# Mutating a minibinder against a Spirochaetota J domain-containing protein

The target was a J domain-containing protein from Spirochaetota, possibly just one domain of it.

Target sequence: MIDSDDRRRRYLLLFGLAGTFGPDELQAAYRTLAKLNHPDVATDTGAGMRMVIINEGYRFLREILEGAQAPVPAETPEDPYYDRYRRAFKIMSAAFDDYFGEGGRKGLVGELETLRGRLREAKAQFAVLVDDMEYNPYVDDAIDRIASINKWLQ

The starting design was a helical minibinder of 89 residues.

Starting sequence: MSEEKRKLIEEIIEKFRSEAEELLSNLLADPSVTVAEIELVLRMFLDYYSQRVFDKYHVDDGELTKFDIDYIEEKMKEIVEELLEEVRS

This is the structural model for those sequences.
């Protein structure tokens, strides 16, 4: 049974939750941890890694709540907001690296519209996170990424 | 500040200068490029390079403090302004 899982115990301790917990308790604990550890404003070492661990723990504990009565299919996305944030971030990072990184593409004006097109794609993916009415922990960071991208699309 | 750290900071700034000058040279080789486009691309490069310096030397390695990073960023900004003034003259 999942009650004896060392991962389960570690995540319950991280979230400050009892062995039995409800969805409201989980969500409240998550919001507290995410607010304290959000990487978009942090300059201290490890802030981004702490958010990854918190998001993994949230997904794991949500699965316990959702799967306590029946098996959860392995193909079901556990955190579609994180997956979308990660995809958008990768598009943006790759766009800048391809244009400015080593490899000889640096500063070619013919490639500038390609860079801008990829930034528009990344912005669109971040915007989905912002426009979703359901709370998710990536909204604030997505807003900051959009603002940064807009600076360069002028 | 130690001599090793001072030398590292100077190397970072000079590497940025070298890359910014190469970038400017590439832009100037294209007669269709406007001064506004040169300014946009150099300011984007400053932001890109500043983030990479912060990530590598403060976040990943811990060799440089936030104060050291701020000093490097100010020097890189000065280099970009020098290059832009040359373009405008």
């Amino acid at each position: 049974m999942i009650d004896s899982d060392d991962r389960r115990r570690r995540y319950l301790l991280l979230f400050g939750l009892a062995g039995t917990f409800g969805p409201d308790e989980l969500q409240a604990a998550y919001r507290t941890l995410a607010k304290l550890n959000h990487p978009d404003v942090a300059t201290d070492t490890g802030a981004g890694m702490r958010m990854v661990i918190i998001n993994e723990g949230y997904r794991f504990l949500r699965e316990i709540l959702e799967g306590a009565q029946a098996p959860v299919p392995a193909e079901t996305p556990e955190d579609p907001y994180y997956d979308r944030y990660r995809r958008a971030f990768k598009i943006m990072s790759a766009a800048f690296d391809d244009y400015f990184g080593e490899g000889g593409r640096k500063g070619l004006v013919g490639e500038l519209e390609t860079l801008r097109g990829r930034l528009r794609e990344a912005k669109a993916q971040f915007a989905v996170l912002v426009d979703d009415m359901e709370y998710n922990p990536y909204v604030d960071d997505a807003i900051d990424r959009i603002a940064s991208i807009n600076k360069w699309l002028q | 500040m130690s001599e090793e750290k001072r030398k590292l900071i100077e190397e970072i700034i000079e590497k940025f200068r070298s890359e910014a000058e190469e970038l400017l040279s590439n832009l100037l080789a294209d007669p269709s490029v406007t001064v506004a486009e040169i300014e946009l691309v150099l300011r984007m490069f400053l932001d890109y390079y500043s983030q990479r310096v912060f990530d590598k030397y403060h976040v990943d390695d811990g060799e440089l403090t936030k104060f050291d990073i701020d000093y490097i960023e100010e020097k890189m900004k000065e280099i970009v302004e020098e290059l832009l003034e040359e373009v405008r003259s």

The initial site centred on the target's F96, F100, L112, L115 and W152, a hydrophobic surface covered by binder helix 2. Beside it, the target's D97 paired with binder R52, and a target loop carrying K106 and G107 met helix 1. All structures and outcomes here were predicted by a model; none came from experiment. Each mutant was compared with the baseline, the best design up to that point.

## H58->L

H58->L, in binder helix 3, made no difference in silico and was not kept. Neither side chain held a steady contact with the target. The binder moved, and helix 1 loosened its hold on target K106 while helix 2 reached V109 and F96.

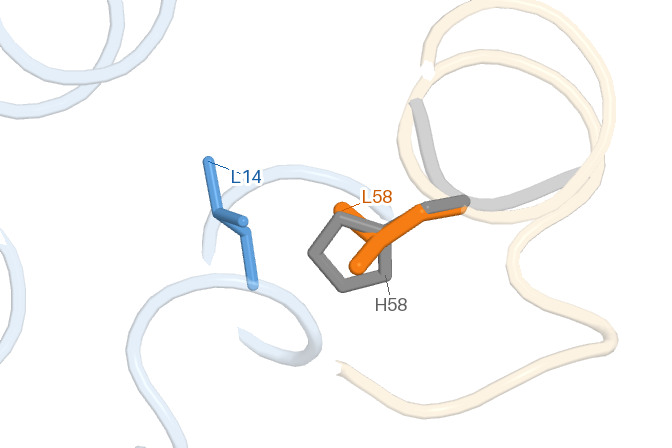
H58->L near target L14, with the old side chain gray, the new one orange and target residues blue. The close-ups each come from a single predicted structure, whose polar contacts are dashed; some don't hold up in repeat predictions, and the text doesn't count them.

## L23->V, V41->I and Y48->F

The mutant with L23->V, V41->I and Y48->F tied with the baseline and was set aside. The shorter V23 lost the target's K106 and G107, and I41 traded target L112 for V109. Binder F48 still lay against F96, D97 and F100 but lacked the hydroxyl to hydrogen-bond with D97, suggesting that bond was dispensable in this combination.

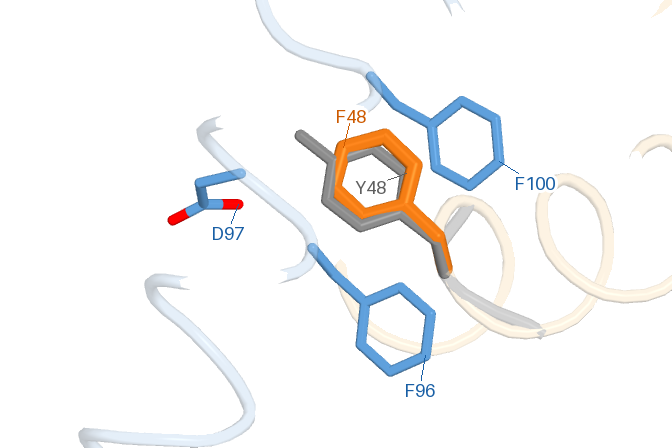
Y48->F beside target F96, D97 and F100.

## D30->Y, V41->T and R43->F

Combining D30->Y, V41->T and R43->F left the prediction level, so the baseline stood. Y30, in a binder loop, settled against target L108 and V109. In helix 2, the more polar T41 kept target F100 but lost L112, and F43 met W152 as arginine had. Gains and losses may have cancelled.

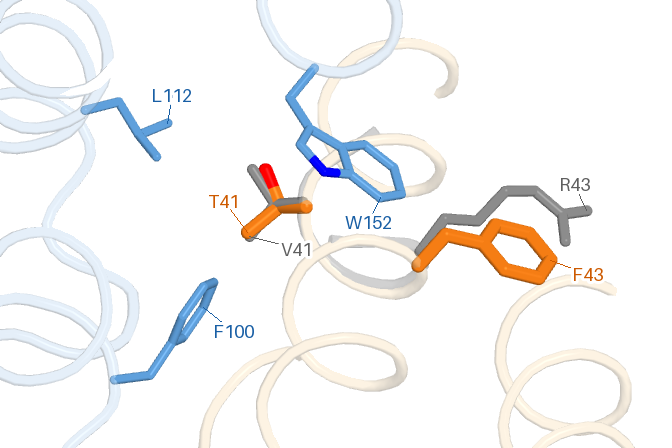
V41->T and R43->F with target F100, L112 and W152.

## Q51->D

Q51->D, in helix 2, gave a predicted gain and became the baseline. Neither residue touched the target steadily, so direct contacts did not explain it. As the binder repositioned, its E37 reached target V109 and its L40 reached L112, while helix 1 lost some contact with K106.

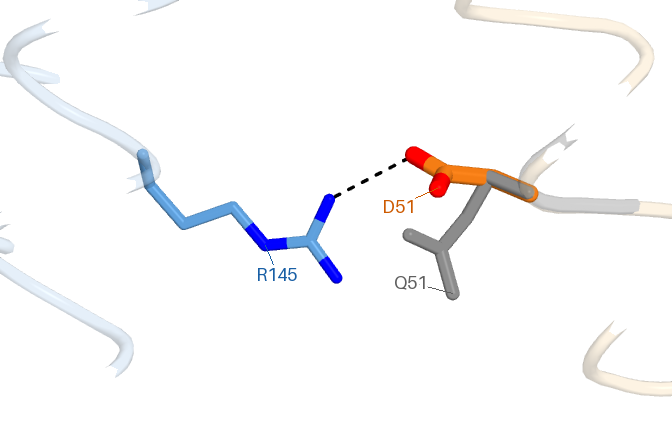
Q51->D near target R145.

## V53->E

With V53->E the modelled interface improved, and the mutation was carried forward. Valine had made no stable contact from helix 3, whereas E53, in an altered pose, formed a backbone hydrogen bond with target R10. Since backbone was involved, the benefit may have come from placement of the helix more than from charge pairing.

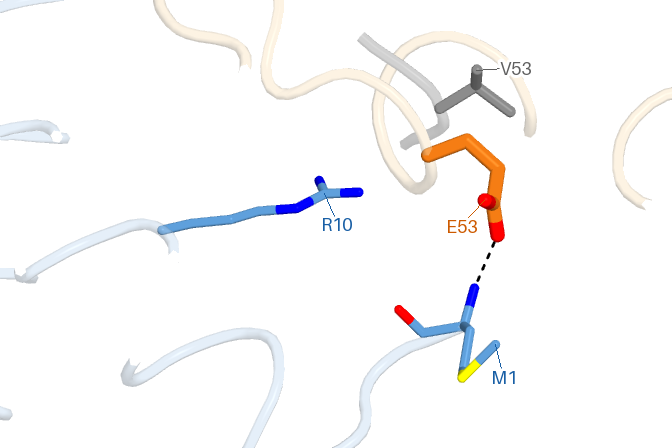
V53->E with target M1 and R10.

## H58->L and D61->T

Together, H58->L and D61->T caused a large predicted loss and were dropped. Binder H58 had been grazing target L14 and R50; leucine lost that contact, and T61 only brushed target L13. The binder also moved, but such small contact changes hardly accounted for the size of the loss.

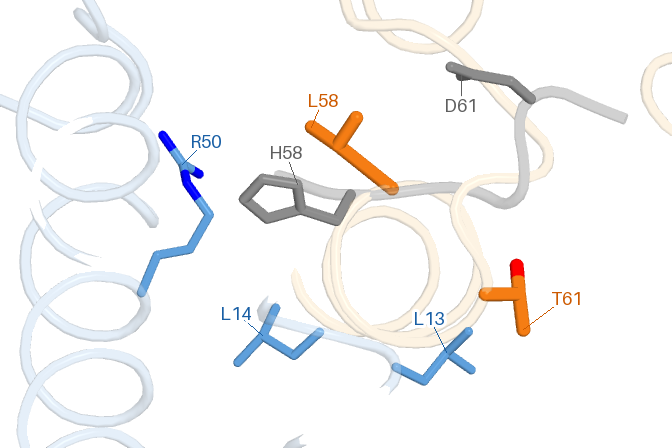
H58->L and D61->T near target L13, L14 and R50.

## M44->W and D61->M

The pair M44->W and D61->M underperformed severely in silico and was discarded. The model could not place this binder with confidence. Binder M44 had nestled among target F96, F100, L115 and W152, while D61 had no lasting contact. A rigid indole probably fitted poorly where flexible methionine had sat, though neither mutation was tested alone.

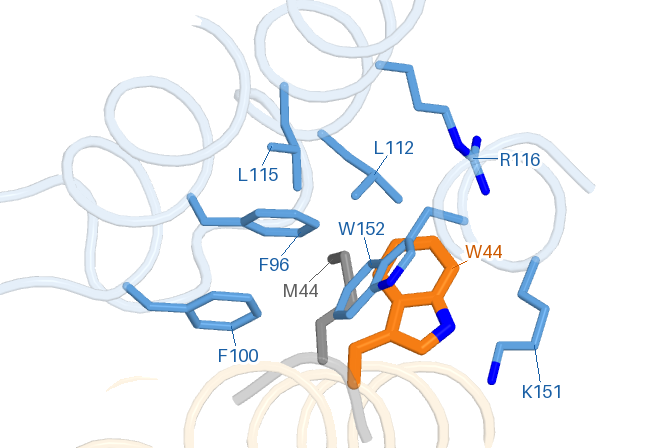
M44->W with target F96, F100, L112, L115, K151 and W152.

## M44->F and H58->F

M44->F with H58->F was predicted to weaken binding greatly, and the baseline stayed. Binder F58 gained contact with target L14, R50 and I53, but F44 retained only F100 and W152. The binder shifted, its L40 and R43 leaving W152 and its V41 leaving F100. As with tryptophan, a ring at position 44 may have unseated helix 2.

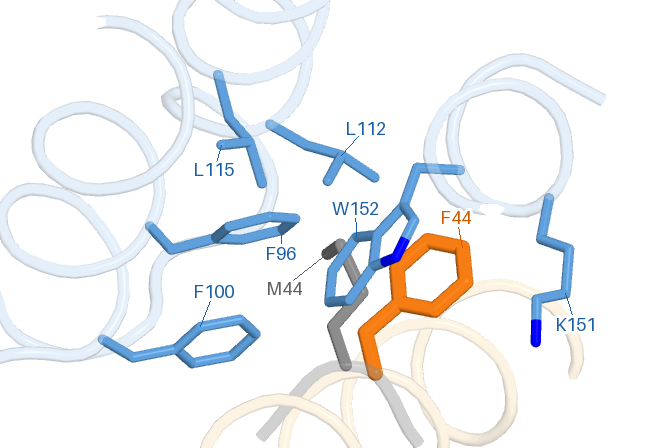
M44->F with target F96, F100, L112, L115, K151 and W152.

## D55->E, D60->M and D61->T

The helix 3 mutations D55->E, D60->M and D61->T outperformed the baseline in silico and were all adopted. E55 kept the contact with target I53. Where D60 had only skimmed target R9, M60 rested against R10 and Y11, and T61 now engaged R10 and L13.

In the new pose, binder F54 also reached target M49. Replacing two carboxylates with less polar groups plausibly suited this partly hydrophobic surface. D61->T had earlier been part of a loss, so its setting appeared to matter.

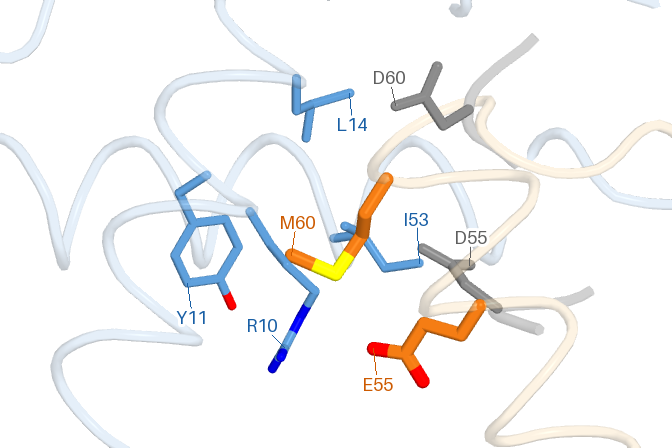
D60->M and D55->E with target R10, Y11, L14 and I53.

## F54->E and Y57->L

F54->E plus Y57->L brought a predicted gain and formed the next baseline. Binder position 54 exchanged contact with target M49 for a salt bridge to R10. Binder L57 fitted against target R10, Y11 and L14, where tyrosine had found no stable partner. Both charge pairing and compact hydrophobic packing may have helped. Elsewhere, binder M44 added target F96 and Y99, although L40 and R43 lost contacts.

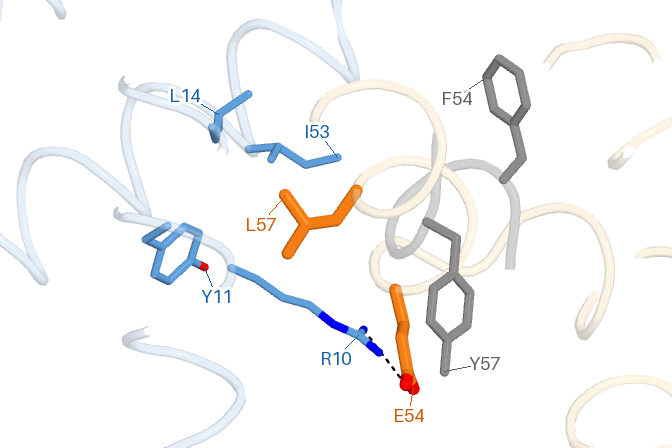
Y57->L and F54->E with target R10, Y11, L14 and I53.

## D51->I and T61->W

Under D51->I and T61->W the modelled interface deteriorated sharply, and neither was kept. Binder D51 had by now formed a salt bridge with target R145, which isoleucine gave up for contact with F96. Binder W61 hydrogen-bonded to the backbone of target R10 and kept L13, but lost L14. The missing charge pair, the added bulk or both could have been responsible.

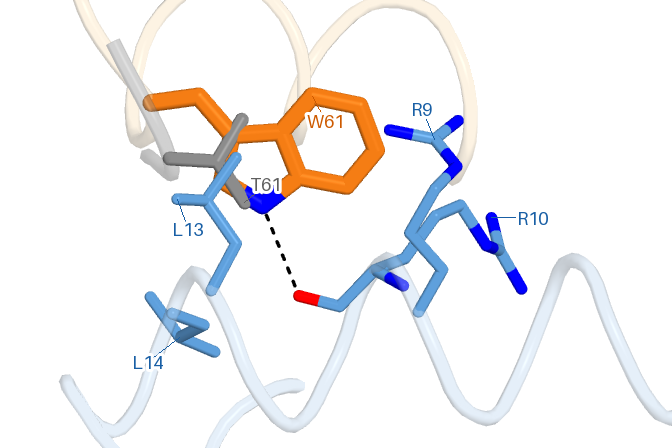
T61->W with target R9, R10, L13 and L14.

## L23->M, R43->L and M60->W

The mutant carrying L23->M, R43->L and M60->W was inferior by the score and was rejected. M23 kept target F100 and swapped G107 for K106, while L43 made fuller contact with W152. W60 touched the same target residues that methionine had come to occupy: L14, R50, I53 and I54. However, binder E53 lost target F89 and its salt bridge to K90, perhaps because the larger ring nudged helix 3.

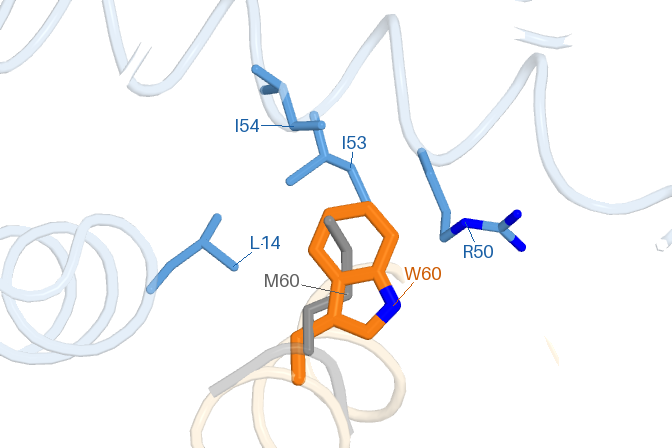
M60->W among target L14, R50, I53 and I54.

## L23->I and H58->L

L23->I and H58->L were jointly predicted to strengthen binding, and both entered the baseline. I23 kept target F100 but released G107, which binder V41 picked up. L58 stayed against target R10 without histidine's hydrogen bond. These contacts offered no clear explanation, and H58->L alone had been neutral in the starting design.

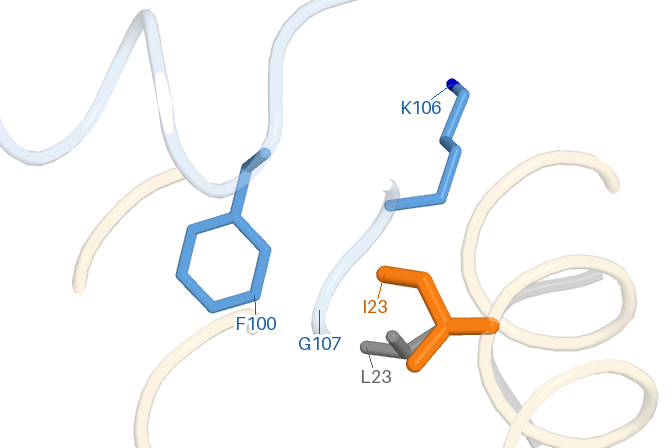
L23->I with target F100, K106 and G107.

## E19->R

The prediction hardly moved with E19->R, which was left out. In helix 1, glutamate had been only fleetingly in touch with target K106, and arginine instead hydrogen-bonded to the backbone of target F100. This peripheral position seemed to tolerate either charge.

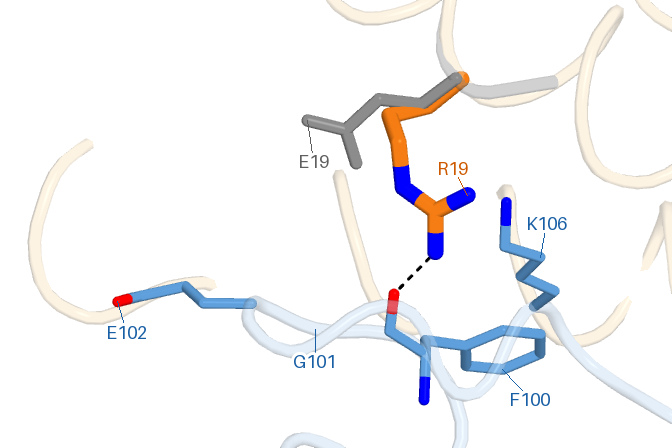
E19->R near target F100, G101, E102 and K106.

## T61->W

On its own, T61->W produced a predicted loss and was not retained. Threonine had lain against target R10, L13 and L14; tryptophan reached I2 but lost L13. Binder E53 again parted from target F89 and K90, suggesting that bulk here disturbed the rest of helix 3. The loss was milder than when D51->I accompanied it, hinting that D51 mattered too, although the baselines differed.

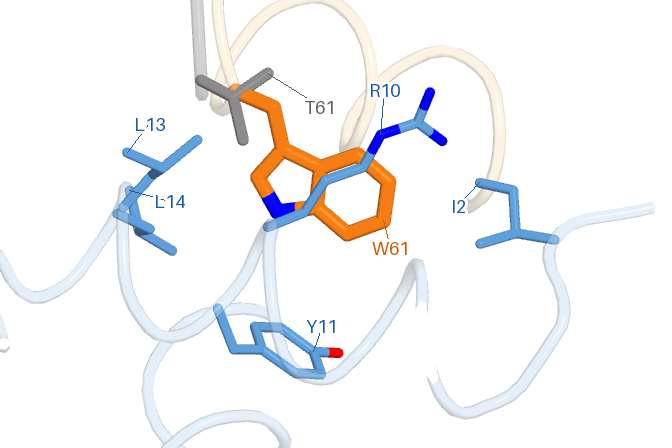
T61->W with target I2, R10, Y11, L13 and L14.

## L8->V

L8->V performed on a par with the baseline and was not taken up. Leucine, in helix 1, had only glanced off target R10, and valine made no steady contact, so there was probably little to lose.

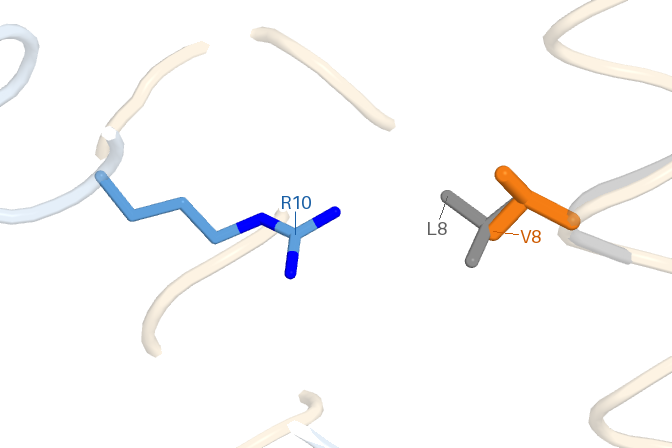
L8->V near target R10.

## M60->R

M60->R was predicted to weaken binding drastically and was discarded. Methionine had sat among target L14, R50, I53 and I54, whereas arginine found no stable partner. The binder moved, and its E53 lost target F89 and K90. A positive charge was probably unwelcome in a hydrophobic patch bordered by the target's own R50.

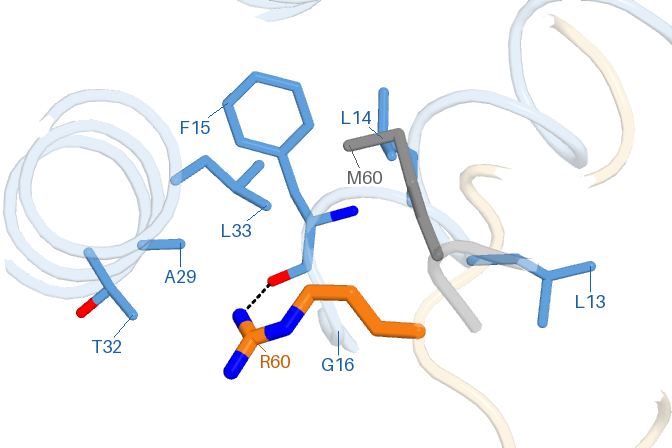
M60->R with target L13, L14, F15, G16, A29, T32 and L33.

## L58->K, M60->V and T61->Y

The combination of L58->K, M60->V and T61->Y was far inferior in silico, leaving the baseline unchanged. Binder K58 left target R10 and came close to the like-charged R50. V60 merely grazed target L14, and Y61 lost threonine's contacts. The binder repositioned, and a new salt bridge from its R52 to target D97 did not compensate. Repulsion, lost packing and bulk could each have contributed.

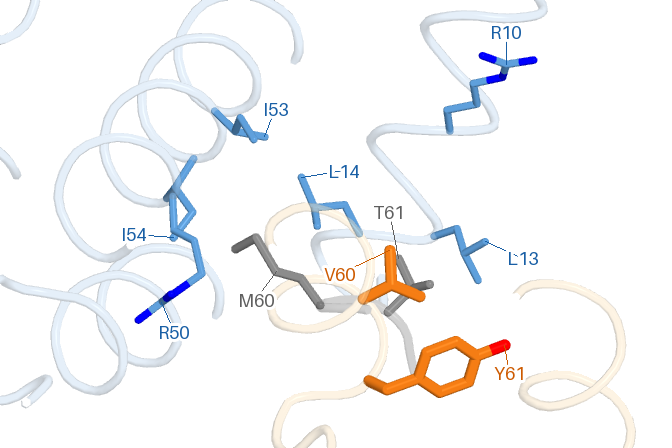
M60->V and T61->Y with target R10, L13, L14, R50, I53 and I54.

## What the predictions favor

The best design carried L23->I, Q51->D, V53->E, F54->E, D55->E, Y57->L, H58->L, D60->M and D61->T. It far outperformed the start in silico, with a confidently modelled interface.

Final sequence: MSEEKRKLIEEIIEKFRSEAEEILSNLLADPSVTVAEIELVLRMFLDYYSDREEEKLLVMTGELTKFDIDYIEEKMKEIVEELLEEVRS

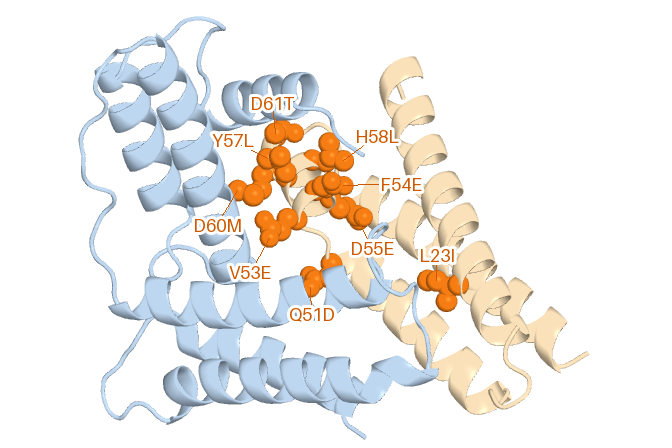
The final complex, with the target pale blue, the binder pale orange and side chains that differ from the start as orange spheres.

The predictions favored a binder covering two hydrophobic patches. At the first, a flexible methionine at binder position 44 lay among target F96, Y99, F100, L115 and W152, supported by binder I23, L40, F45 and Y48. At the second, helix 3 presented aliphatic L57 and L58, a long nonpolar M60 and a small T61 to the surface formed by target R10, Y11, L13, L14, R50, I53 and I54.

Acidic binder residues suited the basic rim: E22 paired with target K106, D47 with K151, D51 with R145, E53 with K90, and E63 with R9 and R10. Binder E54 ended up against target I2, so its earlier salt bridge may not have been essential. Positions 8 and 19 tolerated the changes tried.

The predictions disfavored arginine at binder position 60 and tryptophan at 61, each tested alone. On weaker evidence from combined mutants, they also argued against aromatic rings at 44, tryptophan or valine at 60, methionine or tyrosine at 61, lysine at 58, and removing the acid at 51.